The starting design is a 67-residue minibinder that lays a strand and a helix against its target, an M17 family peptidase N-terminal domain-containing protein from Nitrobacteraceae.

Target: SQAARGTLVVFSDDALKLGKATTKALGAAAALVERAAAASKFKGKTGATLDILAPEGVKVDRLLVIGTGKAEEIKETDLLKFGGVLAGKIGSSADTVTVIAELPSAEMTAEQAASVASGMLLRAYKFDRYKTKKKDDEEKRGTVN

Starting design: RRRRERRRERRREEGYGYKPTAKLVDVGGAMVFTFTRRPVPAMSPEELLEQLANIRKQFAELQKKLQ

In silico complex, binder last:
């Protein structure tokens, strides 16, 4: 069937509530989110993340849950922040990121979804500029064994 | 001594970013969008601003198709 590689991203409020379409898309994996949250003490605070590798019940390599905080307090600047957090968590390791554009209380408007996408692009741009500052990390030497 | 030192360093050439590829996928009434990480030329501030504007336009058009 349709094996999706990469990272699937969804959003949870601080009561661990997921949106209706998100819950439907996750199917059995929705229960995994609650158990993983308890185990890692993820409480859905604004910008917090819950990272589930190889989740059962969905055909992706990674399920990343981003906390929104209280649903009625979400601002557009929070959406930009969520994009930035998302980009930072996936860094250079994932080829494809799929985001379900739904907040716990309602589907995102086009402007809200664009704000998340913009935050991702802004963070990627900022990260790129830091790398070109030669802040390399060099190395220790002695590399052979 | 071979080291390995330069190995890690490609200071600047491979620039990378996310190239957004928004897609309409029916997930219980919610929109789904996808970003694919691809090697791309380094982006100037002006190109960044254009990409940000393009993202807004693209997503607005996509939402109209869901209506």
């Amino acid at each position: 069937s349709q094996a999706a590689r990469g990272t699937l991203v969804v959003f949870s409020d601080d009561a661990l509530k997921l949106g209706k379409a998100t819950t439907k898309a996750l199917g059995a994996a929705a229960a995994l989110v609650e158990r993983a949250a308890a185990a890692s003490k993820f409480k859905g605070k604004t910008g917090a993340t819950l990272d589930i590798l190889a989740p059962e019940g969905v055909k992706v390599d990674r399920l990343l849950v981003i906390g929104t905080g209280k649903a009625e307090e979400i601002k557009e600047t929070d959406l930009l922040k969520f994009g930035g957090v998302l980009a930072g968590k996936i860094g250079s390791s994932a080829d494809t990121v799929t985001v379900i554009a739904e907040l716990p209380s309602a589907e995102m408007t086009a402007e809200q979804a664009a704000s998340v996408a913009s935050g991702m692009l802004l963070r990627a741009y900022k990260f790129d500029r830091y790398k070109t500052k030669k802040k390399d990390d060099e190395e220790k030497r002695g590399t052979v064994n | 001594r071979r080291r390995r030192e330069r190995r890690r360093e490609r200071r600047r050439e491979e620039g990378y970013g996310y190239k957004p590829t928004a897609k309409l996928v029916d997930v219980g009434g919610a929109m789904v969008f996808t970003f694919t990480r691809r090697p791309v030329p380094a982006m100037s501030p002006e190109e960044l601003l254009e990409q940000l504007a393009n993202i807004r336009k693209q997503f607005a058009e996509l939402q109209k198709k869901l209506q």

All structures and binding changes described here are computational predictions, and none has been checked by experiment.

The binder's second strand pairs with a target strand, with M31, F33, F35 and R37 making backbone hydrogen bonds to target A101, V99, V97 and D95. On the binder's second helix, L48, L52, I55, F59 and Q63 follow the target helix from Y125 back to A110. Y18, on the binder's first strand, rests against target I90, M120 and A124. Each step makes replacements in the baseline, the best design so far. Replacements are always in the binder, and residues numbered above 67 always belong to the target.

The first step is R3E/Y16E/S44L. R3 has no stable contact, Y16 grazes target D128 and K131, and S44 grazes Y125. The modelled interface is essentially unchanged, and the baseline stays. E16 gains a salt bridge with K131 and a backbone hydrogen bond to D128, but water may compete too well for such contacts to add much.

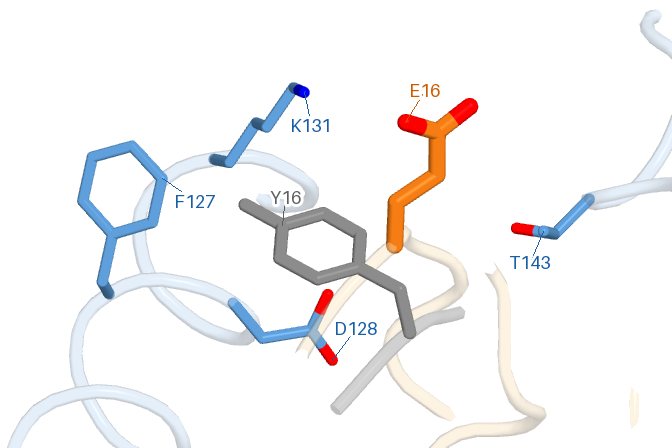
Y16E beside target D128 and K131, with the old side chain gray, the new one orange and the target's residues blue. Each close-up shows one of several predicted models, with close polar atoms joined by dashes; the description keeps to bonds found in a majority of the models.

V27I/G29Y alters a binder loop where V27 brushes target A21 and A25, and G29 brushes E107. The modelled interface holds level, so neither is kept. Y29 settles against target A21 while I27 has no lasting contact, perhaps an even trade.

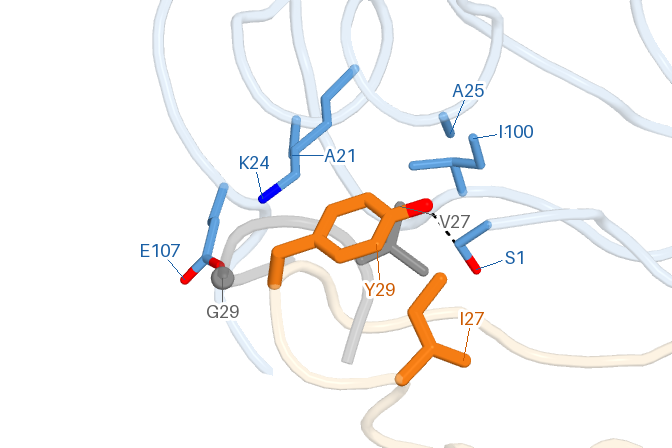
G29Y and V27I near target A21, K24, A25 and E107.

R3Q/Y16N returns to the unengaged R3 and to Y16, at the edge of target D128 and K131. Again the modelled interface is about the same, and the baseline stands. N16 only skims D128, suggesting that little depends on the ring at this position.

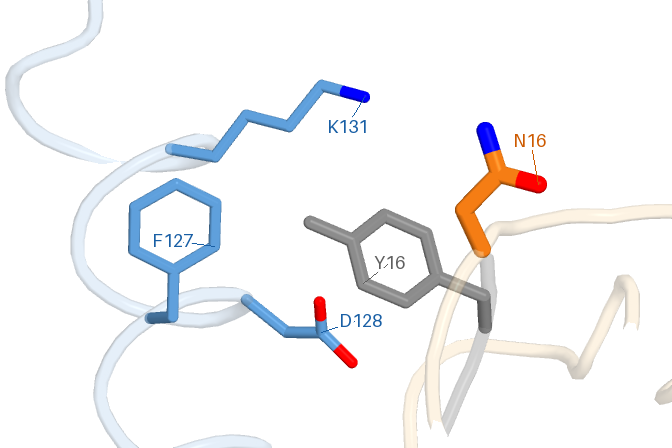
Y16N beside target F127, D128 and K131.

In R12F/V32I/L48Y/F59W, R12 has no regular partner, V32 lies on target I100, L48 on Y125, and F59 on A110, A113, A114 and A117. The modelled interface deteriorates and the set is dropped. The binder can no longer be placed reliably, so its new contacts are unknown. Tryptophan may be too bulky for the alanine patch, but any of the replacements could be responsible.

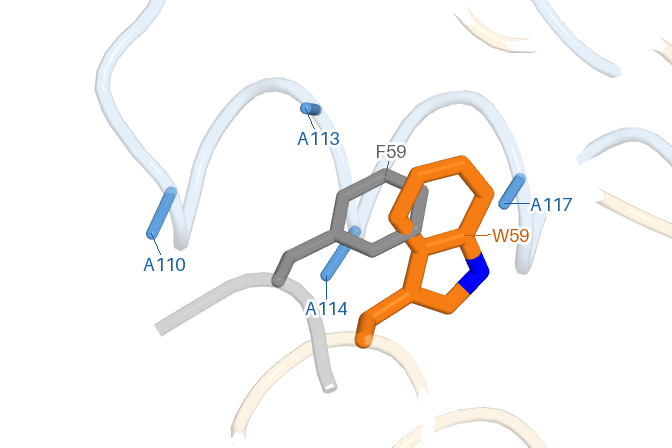
F59W with target A110, A113, A114 and A117.

F59L changes only the phenylalanine on that alanine patch. The modelled interface neither improves nor deteriorates, and the starting design remains the baseline. Leucine covers target A110, A113 and A114 but misses A117, and binder I55 loses A114. An aromatic ring seems unnecessary here.

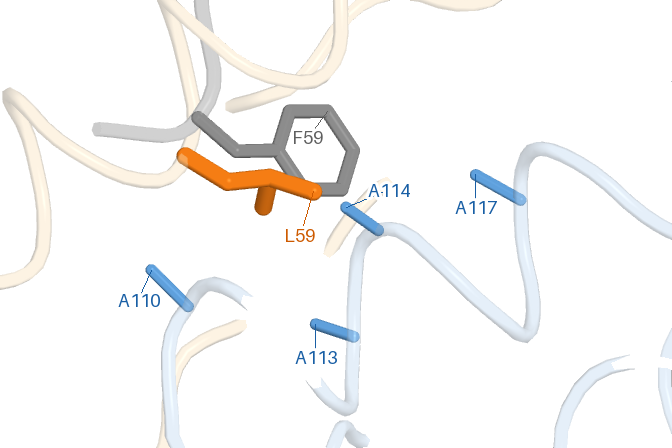
F59L against target A110, A113, A114 and A117.

F59L/A60R/Q63E combines that replacement with changes at A60, which grazes target A110, and Q63, which rests on A110 and hydrogen-bonds to its backbone. The modelled interface improves, and all three enter the baseline. R60 lies on A110 and forms a salt bridge with E111, while E63 keeps the hydrogen bond and adds contact with T109. Since F59L alone is neutral, the gain probably involves one or both charged residues. Glutamate generally suits the start of a helix, where backbone NH groups lack partners.

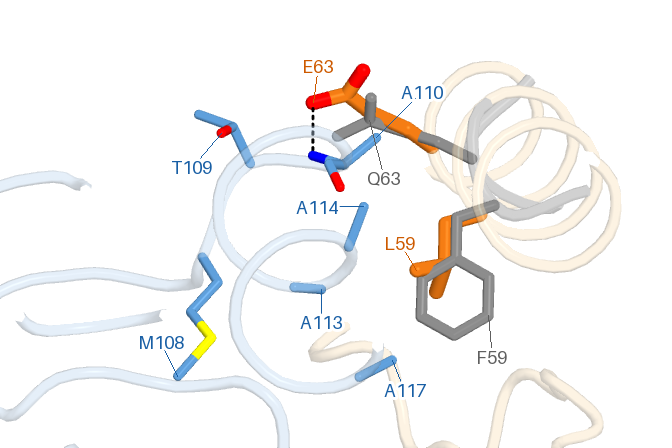
F59L and Q63E by target T109, A110, A113 and A114.

E14M/Y16E replaces E14, which brushes target K131, and Y16, now without a stable contact. No appreciable change in the modelled interface follows, and the pair is left out. M14 finds no partner and E16 only grazes D128 and K131, so this edge again appears to contribute little.

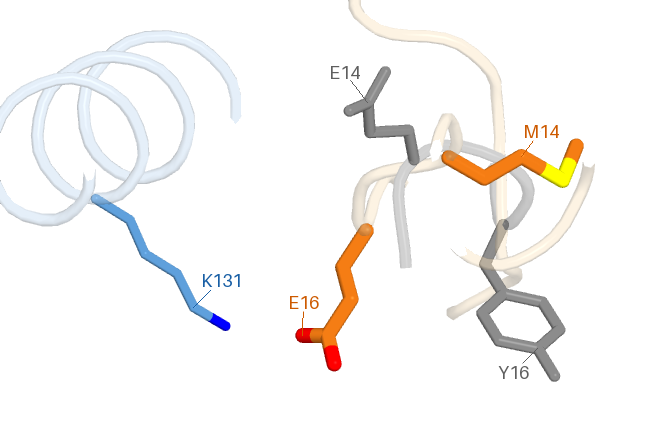
E14M and Y16E near target K131, with the old binder superimposed on the new pose.

The next step is Y18K/P20S/F35K/M43A. Y18 touches target I90, M120 and A124 and bonds to the G91 backbone, P20 touches L121, F35 covers A117, M120 and L121, and M43 meets Y125. The modelled interface deteriorates sharply, and the baseline is retained. Of these contacts none survives, although K35 still pairs through its backbone with V97. Stripping nonpolar cover from the target helix is the likely cause, with the individual shares unknown.

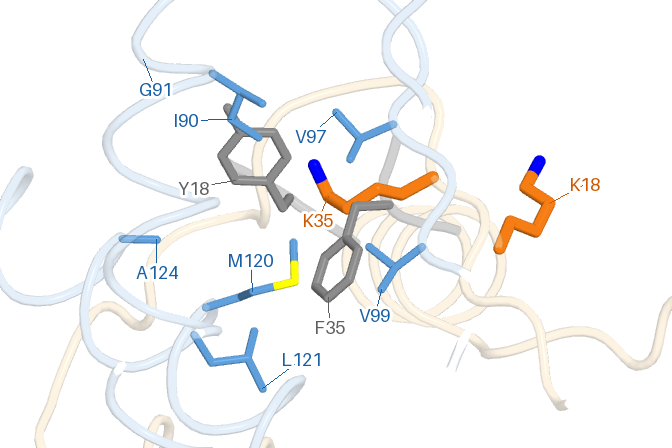
F35K and Y18K among target I90, V97, M120, L121 and A124.

Q51D/L59K puts charges in place of Q51, which skims target L121, and L59, on the alanine patch. A large deterioration of the modelled interface rules the pair out. D51 now presses on L121 and K59 reaches E111, but the binder shifts, with Y18 losing A124 and F33 losing V116 and A117. Holding charged groups against nonpolar surface probably costs too much in lost hydration.

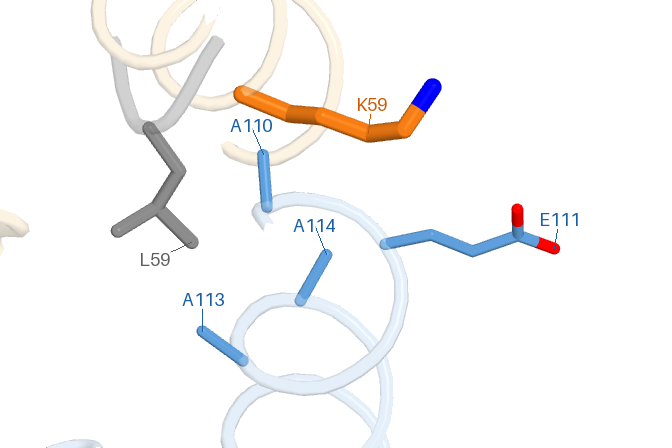
L59K beside target A110, E111, A113 and A114.

F33S/T34F acts on the pairing strand, where F33 sits among target V99, A101, A113, V116 and A117, and T34 rests on T98. The modelled interface deteriorates greatly, and both are discarded. The binder moves, S33 keeps only its backbone bond to V99, and F34 touches just T98. Neighbouring side chains on a strand point opposite ways, so the new ring presumably cannot fill the space left by the old one.

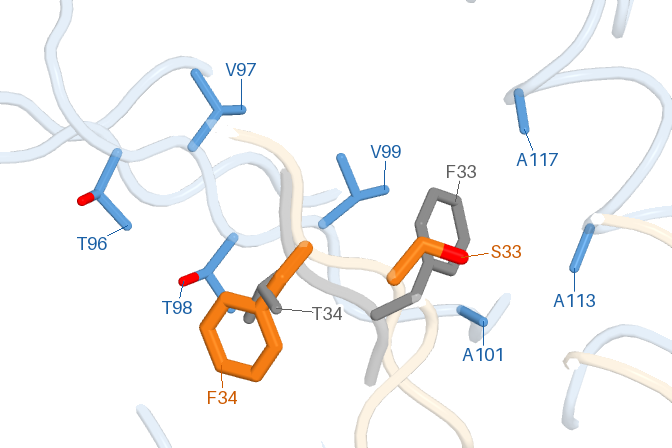
F33S and T34F with target T98, V99, A101, A113 and A117.

In P45R/L52E/L59Q, P45 grazes target Y125, L52 lies on S118 and L121, and L59 covers the alanines. The modelled interface deteriorates steeply, so the baseline stays. E52 hydrogen-bonds to S118 but gives up L121, and Q59 touches A110, E111 and A114. The binder shifts, and its R56 loses a salt bridge with E111. Polar side chains appear to be poor substitutes for these leucines, though the effects are not separated.

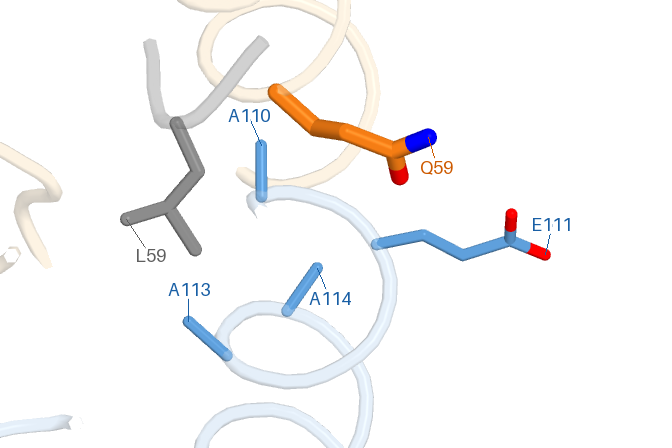
L59Q beside target A110, E111, A113 and A114.

F33M replaces only the ring that sits between target V99 and A101 on one side and A113, V116 and A117 on the other. The modelled interface improves, and M33 joins the baseline. It keeps the backbone bond and contact with V99, A113 and V116, while the binder repositions and Y18 leaves I90 and A124. These losses do not explain the gain. Possibly a flexible nonpolar chain fills the space while letting the binder settle more comfortably.

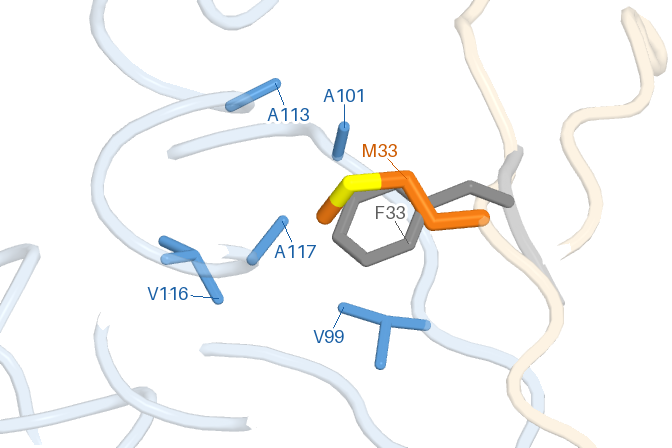
F33M among target V99, A101, A113, V116 and A117.

R1N/L52I changes the free terminal R1 along with L52, which rests on target S118 and L121. The modelled interface improves, and both are carried forward. The pose adjusts, and I52 reaches L122 as well as the earlier partners. Its branching may fit this surface better, a likelier explanation than N1, which makes no stable contact, although neither is tested alone.

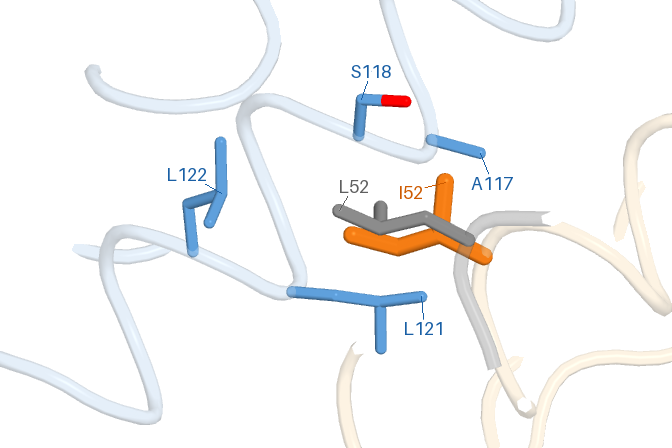
L52I against target S118, L121 and L122.

E13D/E14D/I52A/E63N shortens four side chains. E13 and E14 are unengaged, I52 covers target S118, L121 and L122, and E63 bonds to the A110 backbone. The modelled interface deteriorates severely, and nothing is kept. A52 hardly reaches the helix, N63 loses the hydrogen bond, D14 sits near the like-charged D128, and binder F35 leaves L121. Lost packing, the lost bond and repulsion may all contribute.

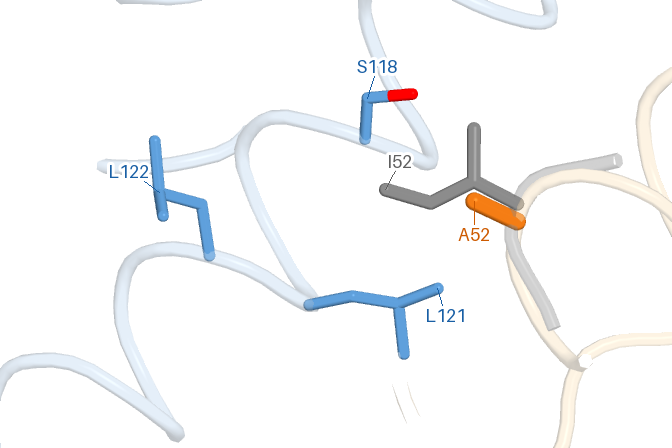
I52A with target S118, L121 and L122.

V25L/A30V/T36K/Q51M involves V25, which has no stable contact, and three light contacts: A30 near target A21, I100, A101, E102 and E107, T36 near D95, and Q51 near L121. The modelled interface improves, making this the baseline. V30 now sits against target A21, E102 and E107, and M51 against L121, while L25 and K36 only graze the target. Added nonpolar bulk at the margins plausibly helps, but no single replacement can be credited.

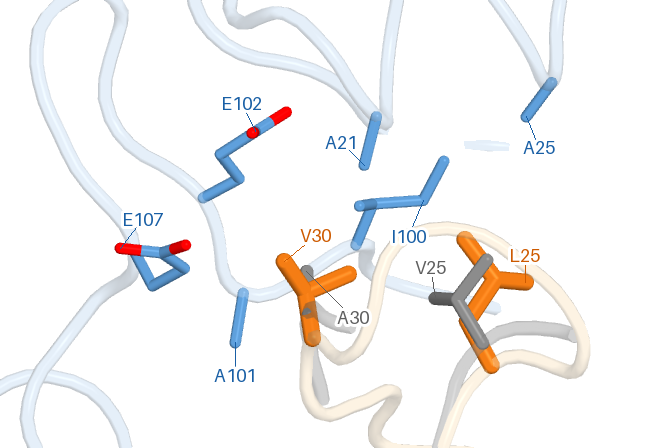
A30V and V25L near target A21, A25, E102 and E107.

In F35W/A42Y/R56A, F35 covers target V99, A117, M120 and L121, A42 is free, and R56 touches A114 and forms a salt bridge with E111. The modelled interface deteriorates heavily, and the set is rejected. W35 loses L121 and A56 loses the salt bridge. Either loss could outweigh the hydrogen bond that Y42 gains with R129.

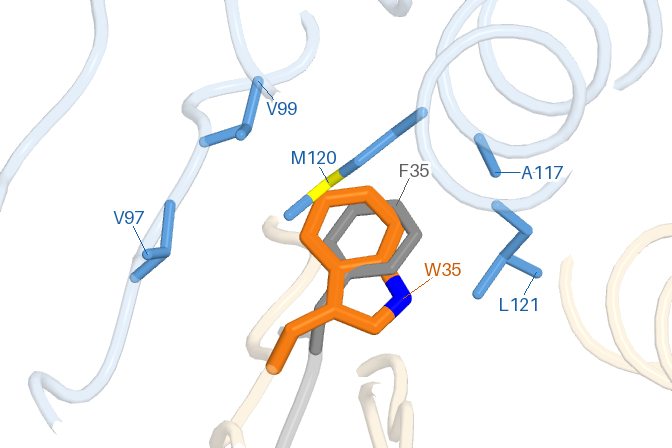
F35W among target V97, V99, A117, M120 and L121.

Y18W/M31L/S44F follows. Y18 now bonds to the backbone of target G91 and A94 and touches M120, M31 pairs with A101, and S44 brushes Y125. The modelled interface stays level, and the baseline with it. W18 lies on I90, V97 and M120 without the hydrogen bonds, and L31 gains A110 as binder R60 loses it. The gains and losses may simply cancel.

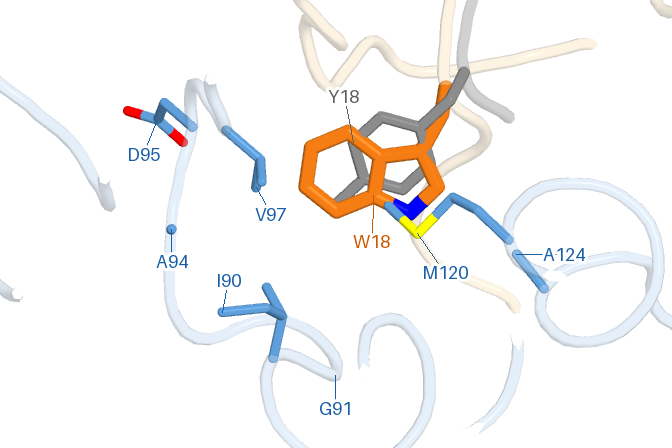
Y18W with target I90, G91, A94, V97 and M120.

G15A/Y18K/M33I/L48F changes the unengaged G15, Y18 at target G91, A94 and M120, M33 at V99, A113 and V116, and L48 at L121 and Y125. The modelled interface deteriorates, so none is adopted. In a shifted pose, K18 has no stable partner and the I33 side chain meets only A113, while F48 takes L122 from binder I52. The thinner contact at positions 18 and 33 is the probable cost.

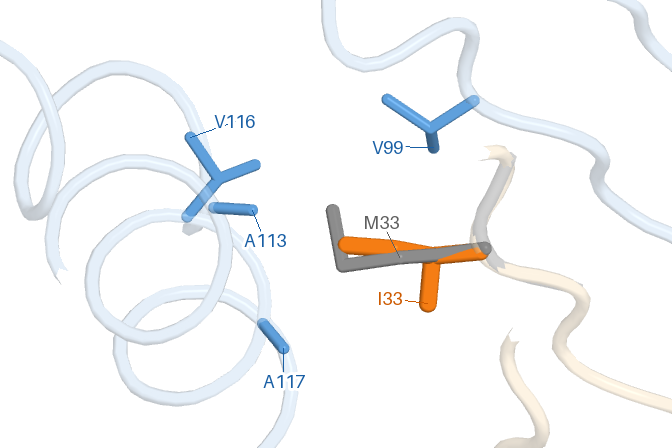
M33I among target V99, A113, V116 and A117.

R11Y/M33F/R60K replaces R11, which skims target S92, M33 on V99, A113 and V116, and R60, which touches A110 and pairs with E111. The modelled interface deteriorates and the baseline holds. F33 regains A101 and A117, while K60 touches E111 without a salt bridge. The result fits the earlier preference for methionine despite phenylalanine's wider contact, and the missing bridge may add to it.

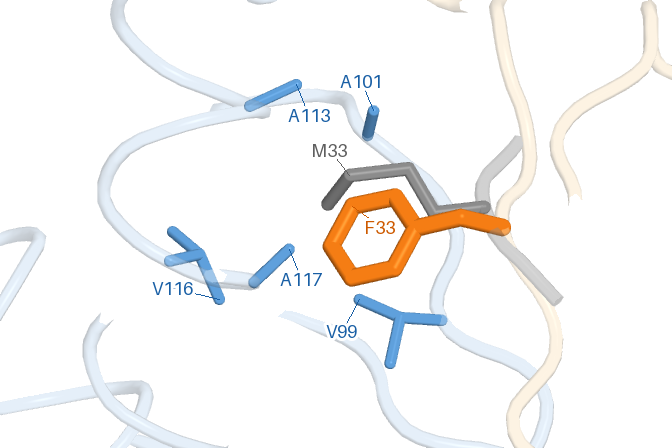
M33F among target V99, A101, A113, V116 and A117.

The best design overall carries R1N/V25L/A30V/F33M/T36K/Q51M/L52I/F59L/A60R/Q63E, and its modelled interface is confidently predicted and greatly improved over the start.

Final design: NRRRERRRERRREEGYGYKPTAKLLDVGGVMVMTFKRRPVPAMSPEELLEMIANIRKQLRELEKKLQ

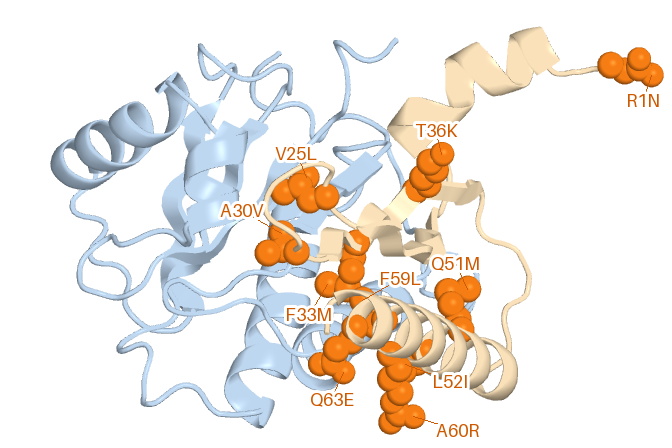
The final complex, with the target pale blue, the binder pale orange and the side chains that differ from the start as orange spheres.

The predictions favor a binder that pairs its backbone with target D95 to A101 and covers the neighbouring helix with nonpolar side chains. On the binder's strands, that means methionine at 33, phenylalanine at 35 and an aromatic residue at 18, with valine at 30 in the loop between them. On its helix, they favor isoleucine at 52 and nonpolar neighbours at 48 and 51 around target L121, and leucine or phenylalanine at 59 on the alanine patch. Charge fits at the start of the target helix, with arginines at 56 and 60 facing E111 and glutamate at 63 at the A110 backbone.

Most of these preferences are inferred from combined replacements. With that caveat, the predictions argue against polar or very small side chains at 18, 33, 35, 52 and 59, against giving up the E111 salt bridges, and more tentatively against tryptophan at 35 or 59. The replacements tried at binder positions 3, 16 and 44 make little predicted difference.